Target, bacterial 2,3,4,5-tetrahydropyridine-2,6-dicarboxylate N-succinyltransferase: MVREDFNKAGFRYVPNAVIRKSAFVAKNAVVMPSFINIGAYVDEGTMVDTWATVGSCAQIGKNVHLSGGVGIGGVLEPLQASPTIIEDNCFIGARSEIVEGVIVEQNSVISMGVYMVKVRGYMIEKKMR

Starting antibody Fv, with heavy (HC) and light (LC) chains each numbered sequentially: VH: EVQLVESGGGLVQPGGSLRLSCAASGFPDDNYSIHWVRQAPGKGLEWIGEIIVSKGKTNVHEKFKDRFTISVDKAKNSAYLQMNSLRAEDTAVYYCTREDLNDVLNFGLDVWGQGTLVTVSS VL: DIQLTQSPSSLSASVGDRVTITCRASESVSINGIQLLQWYQQKPGKAPKLLIYAASILESGVPSRFSGSGSGTDFTLTISSLQPEDFATYYCQQAKSYITFGQGTKLEIK

All structures and outcomes here are computed predictions, not measurements, and real binding may differ.

## Design 1: HC E50D

HC E50D shortens a CDR-H2 glutamate that forms a salt bridge with target R120 and both hydrogen-bonds to and rests against target Y122. Introduced into the starting binder, it is predicted to be a large setback for binding. No reliable bound arrangement emerges. Aspartate keeps the charge, so the missing reach probably matters. The starting binder remains the template.

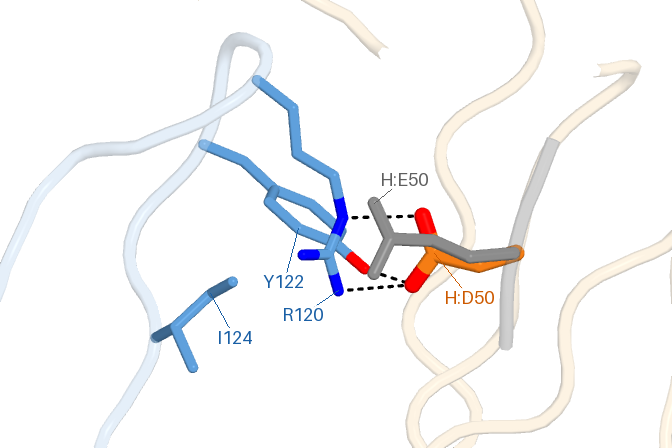
HC E50D, with the old side chain in gray, the new one in orange, and target R120, Y122 and I124 in blue. In every panel, a dashed line is a polar contact in that particular model; the discussion ignores those that don't recur across predictions.

## Design 2: HC F107G

HC F107G removes a CDR-H3 aromatic ring that lies against target V117, V119 and K126. Should it be made, recognition of the target is expected to deteriorate sharply. The binder cannot be placed with confidence. Glycine likely leaves these strand residues uncovered and may also loosen the loop.

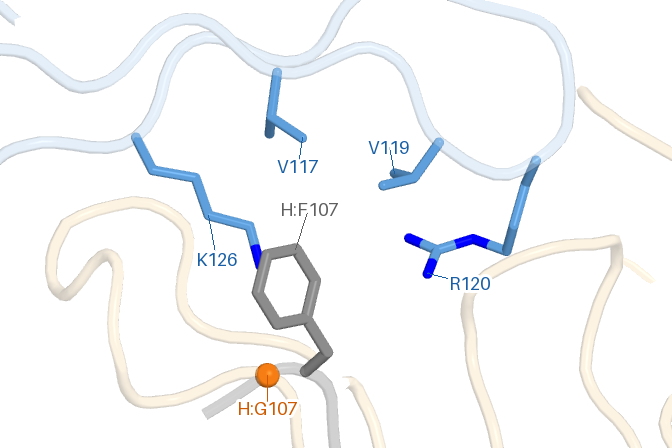
HC F107G beside target V117, V119, R120 and K126.

## Design 3: LC I31D

LC I31D replaces a CDR-L1 isoleucine in contact with target V119. For the binder carrying it, predicted association is strongly disfavored relative to the template. The complex is too uncertain to show new contacts, but a carboxylate would plausibly shed water beside the valine with no polar partner in return.

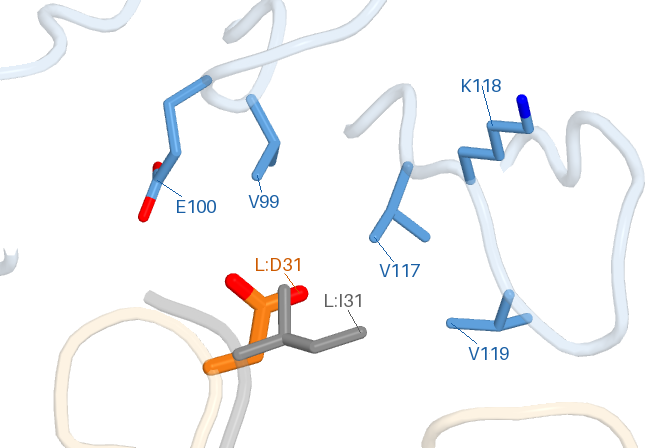
LC I31D laid onto the template's pose, with target V99, E100, V117, K118 and V119.

## Design 4: LC Y98I

LC Y98I changes a CDR-L3 tyrosine that only grazes target R120. Following this substitution, the binder is predicted to bind about as strongly as before. Isoleucine is just as peripheral, although HC E50 gains packing against target R120. The ring seems to add little in this setting, and the template keeps its tyrosine.

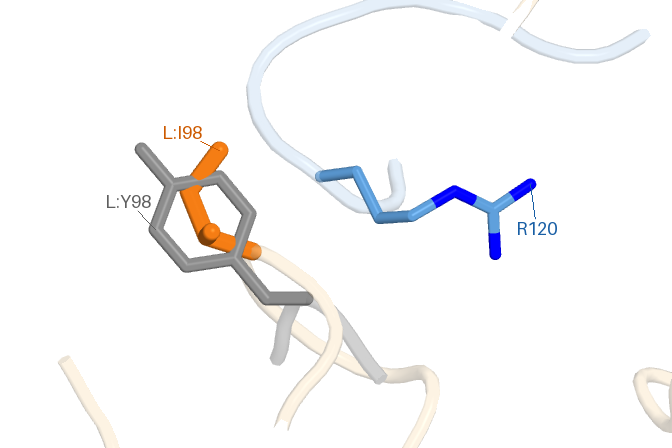
LC Y98I next to target R120.

## Design 5: HC V104Q

HC V104Q puts a longer, polar side chain in place of a CDR-H3 valine that touches target Y115, K126 and M128. In this binder, it is a predicted improvement for binding and is carried forward.

Glutamine keeps the contacts with target Y115 and M128 and gives up K126. It adds a main-chain hydrogen bond with the backbone of target K127 and also bonds to the backbone of R129. The gain likely comes from fastening the loop to the end of the target chain, where backbone groups offer polar partners.

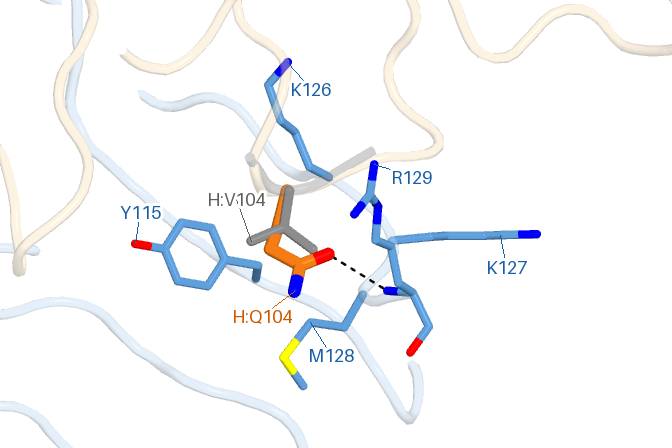
HC V104Q among target Y115, K126, K127, M128 and R129.

## Design 6: HC E99M

HC E99M neutralizes a CDR-H3 glutamate that forms salt bridges with target R120 and K126. With this substitution, modelled recognition of the target deteriorates greatly, and no dependable complex is found. Methionine is similar in length but cannot pair with either basic residue, which points to charge as the key property.

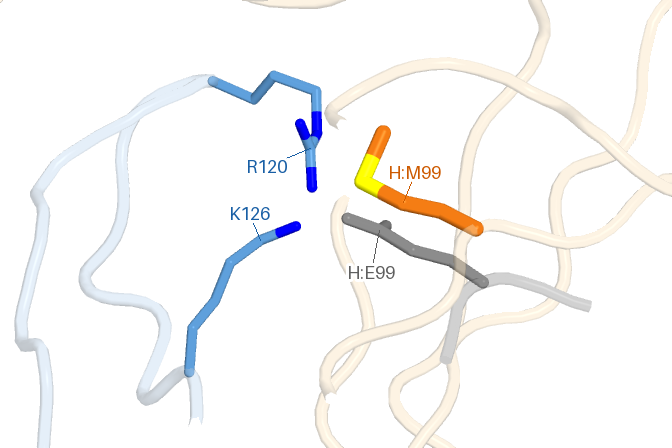
HC E99M with target R120 and K126.

## Design 7: LC N32D

LC N32D turns a CDR-L1 amide into an acid. The asparagine contacts target V99 and E100 and hydrogen-bonds to target Y115. For the binder carrying aspartate, computed association is favored over the template, and this design takes its place.

Aspartate retains the hydrogen bond and the contact with target V99, adds packing against Y115 and no longer leans on E100. A carboxylate may accept the tyrosine's hydrogen bond more strongly than an amide of the same size.

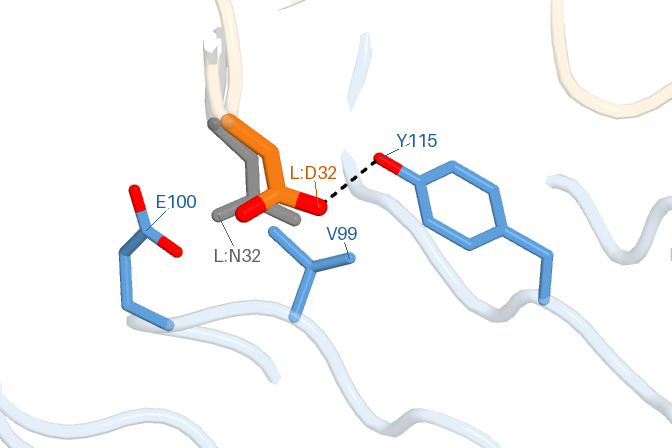
LC N32D near target V99, E100 and Y115.

## Design 8: LC D32S

LC D32S trims the new aspartate, which rests on target V99 and Y115 and bonds to the latter. After this change, the binder is expected to bind more weakly, so aspartate stays.

Serine hydrogen-bonds to target E100 instead. Elsewhere, LC I31 gains contact with target V117, and HC K57 loses a hydrogen bond to the backbone of target M123. The new partners apparently do not make up for those lost.

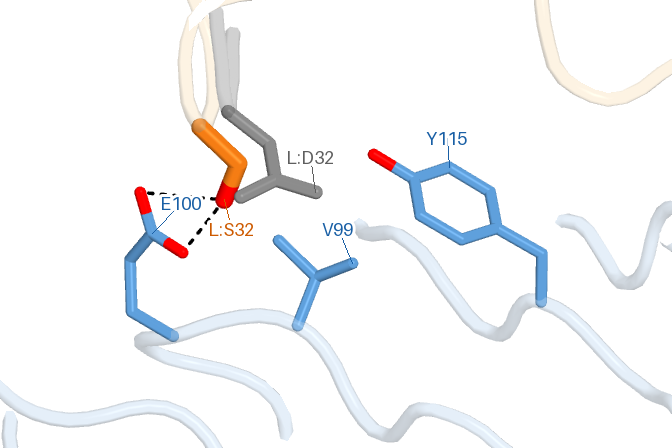
LC D32S with target V99, E100 and Y115.

## Design 9: LC I31Y

LC I31Y swaps the isoleucine beside target V119 for an aromatic residue. Introduced into the template, it is a major setback for predicted binding, leaving the binder's placement uncertain. Since aspartate also fares badly here, the site probably prefers a compact nonpolar side chain, and tyrosine may be too bulky.

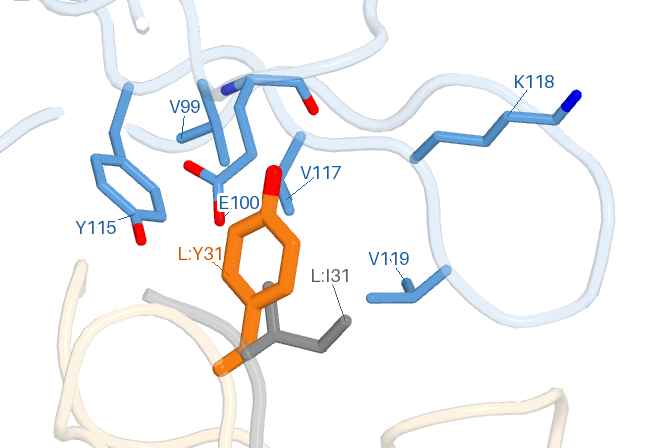
LC I31Y overlaid on the template's pose, with target V99, E100, Y115, V117, K118 and V119.

## Design 10: HC E99R

HC E99R reverses the charge of the glutamate paired with target R120 and K126. Should it be made, recognition is predicted to fall off steeply. No trustworthy binding mode appears. Like methionine, arginine cannot supply the salt bridges, and it may also repel both former partners.

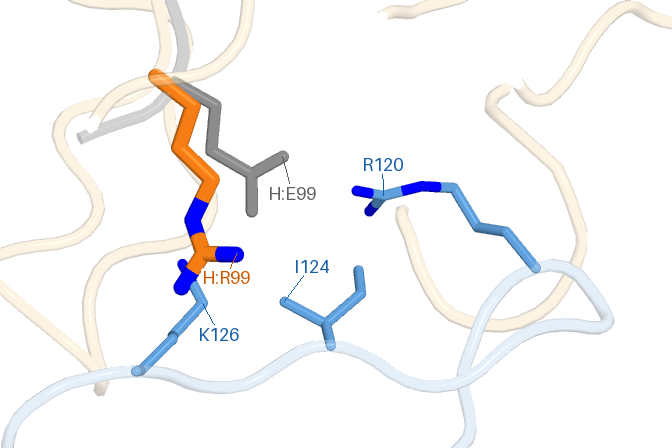
HC E99R laid onto the template's pose, with target R120, I124 and K126.

## Design 11: LC D32L

LC D32L places a nonpolar side chain where aspartate touches target V99 and hydrogen-bonds to target Y115. For this binder, modelled association is heavily disfavored relative to the template.

Leucine sits against target V99 and E100 but loses Y115, while LC I31 again picks up target V117. Both serine and leucine forfeit the bond to the tyrosine, suggesting that it matters more than packing alone. Leucine may pay an extra price for shielding the target's glutamate from water.

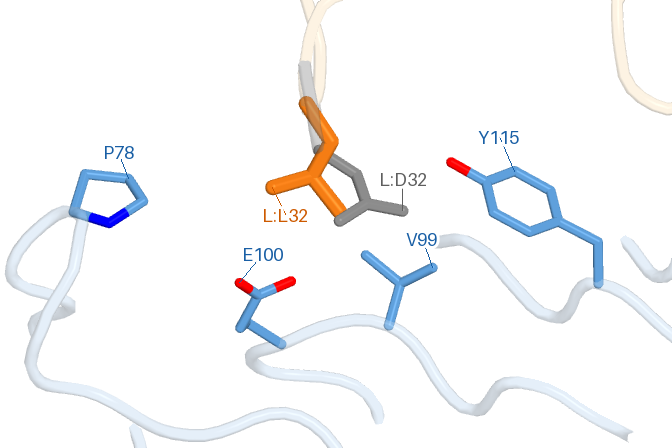
LC D32L amid target P78, V99, E100 and Y115.

## Design 12: HC N59K

HC N59K replaces a CDR-H2 asparagine that hydrogen-bonds to the backbone of target R120 and lies against target Y122. Following it, the binder is predicted to bind far more weakly, with no well-defined complex. Lysine is probably too long to reproduce that bond, and it brings positive charge near the target's arginine.

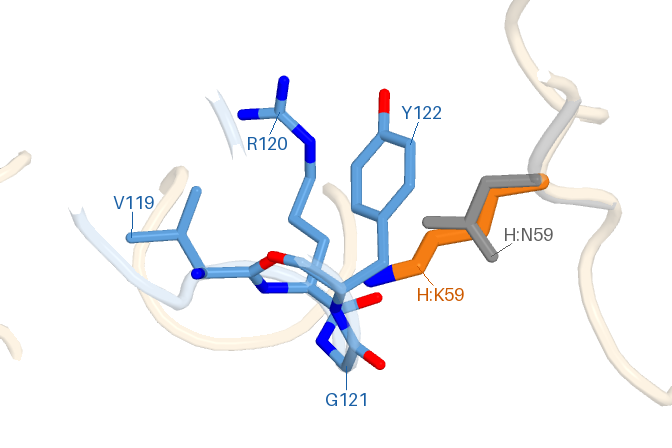
HC N59K overlaid on the template's pose, with target V119, R120, G121 and Y122.

## Design 13: LC S97G

LC S97G removes the side chain of a CDR-L3 serine that has no consistent contact with the target. In this binder, it is a computed improvement for binding and joins the template.

Glycine itself only brushes target R120, but LC Y98 now settles against that arginine and LC I31 meets target V117. Packing is lost between HC F107 and target V119, and between LC D32 and target Y115. Glycine's backbone freedom may let the loop seat better, though this mixed exchange of contacts does not clearly explain the gain.

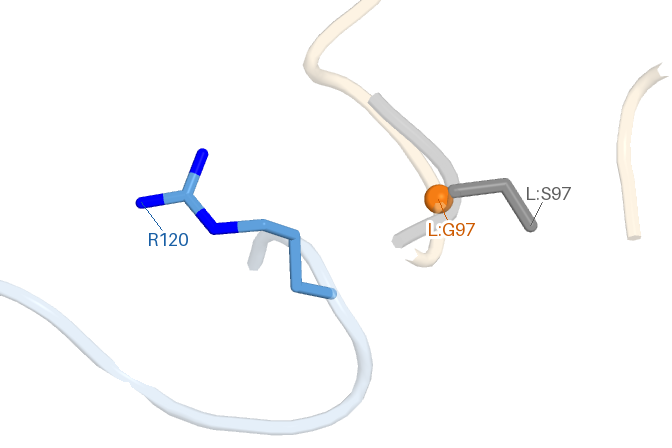
LC S97G beside target R120.

## Design 14: HC H35Q

HC H35Q changes a CDR-H1 histidine in marginal contact with target R120. Should it be made, recognition is expected to continue essentially unaltered. Glutamine makes similarly faint contact, suggesting that neither residue contributes much directly. The substitution is not kept.

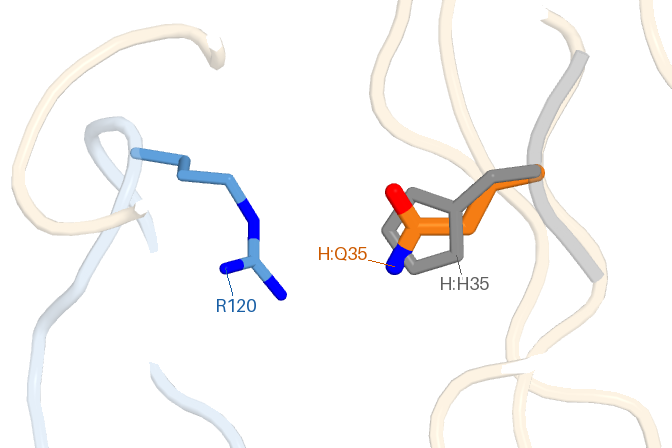
HC H35Q near target R120.

## What the target wants

The best design carries HC V104Q and LC N32D/S97G, and is predicted to bind far better than the starting binder.

Final sequence: VH: EVQLVESGGGLVQPGGSLRLSCAASGFPDDNYSIHWVRQAPGKGLEWIGEIIVSKGKTNVHEKFKDRFTISVDKAKNSAYLQMNSLRAEDTAVYYCTREDLNDQLNFGLDVWGQGTLVTVSS VL: DIQLTQSPSSLSASVGDRVTITCRASESVSIDGIQLLQWYQQKPGKAPKLLIYAASILESGVPSRFSGSGSGTDFTLTISSLQPEDFATYYCQQAKGYITFGQGTKLEIK

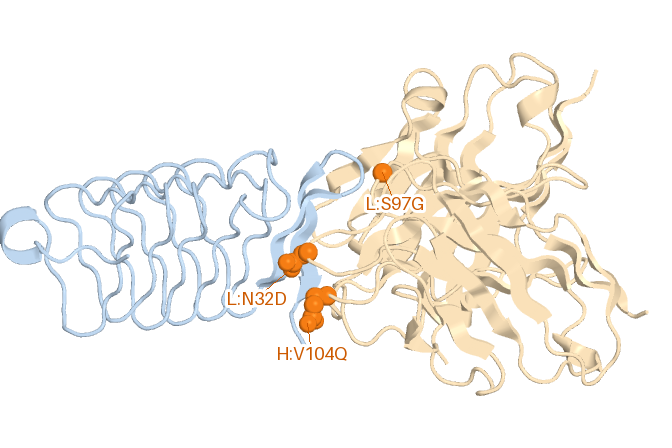
The whole final complex, with the target in pale blue, the binder in pale orange, and the side chains changed by HC V104Q and LC N32D/S97G as orange spheres.

The predictions favor a binder built around target R120, Y122 and K126. They call for glutamate at HC 50, where length appears to count, glutamate at HC 99 to pair with both basic residues, and a short amide at HC 59 to meet the target backbone. Nonpolar cover around target V117 and V119 is best supplied, among the residues tried, by phenylalanine at HC 107 and isoleucine at LC 31.

Around this core, the predictions prefer glutamine at HC 104 along the backbone of target K127 and R129, and aspartate at LC 32 to bond with target Y115. HC D103 also forms a salt bridge with target R129 in the final complex, though no design tests it. Glycine is favored at LC 97, while HC 35 tolerates glutamine. LC 98 tolerates isoleucine, but that test predates the tyrosine's closer contact with target R120.

The changes to avoid, by these predictions, are shortening HC E50, removing or reversing the charge of HC E99, placing lysine at HC 59, stripping the ring from HC F107, putting an acid or a bulky aromatic at LC 31, and giving up the hydrogen bond between LC 32 and target Y115.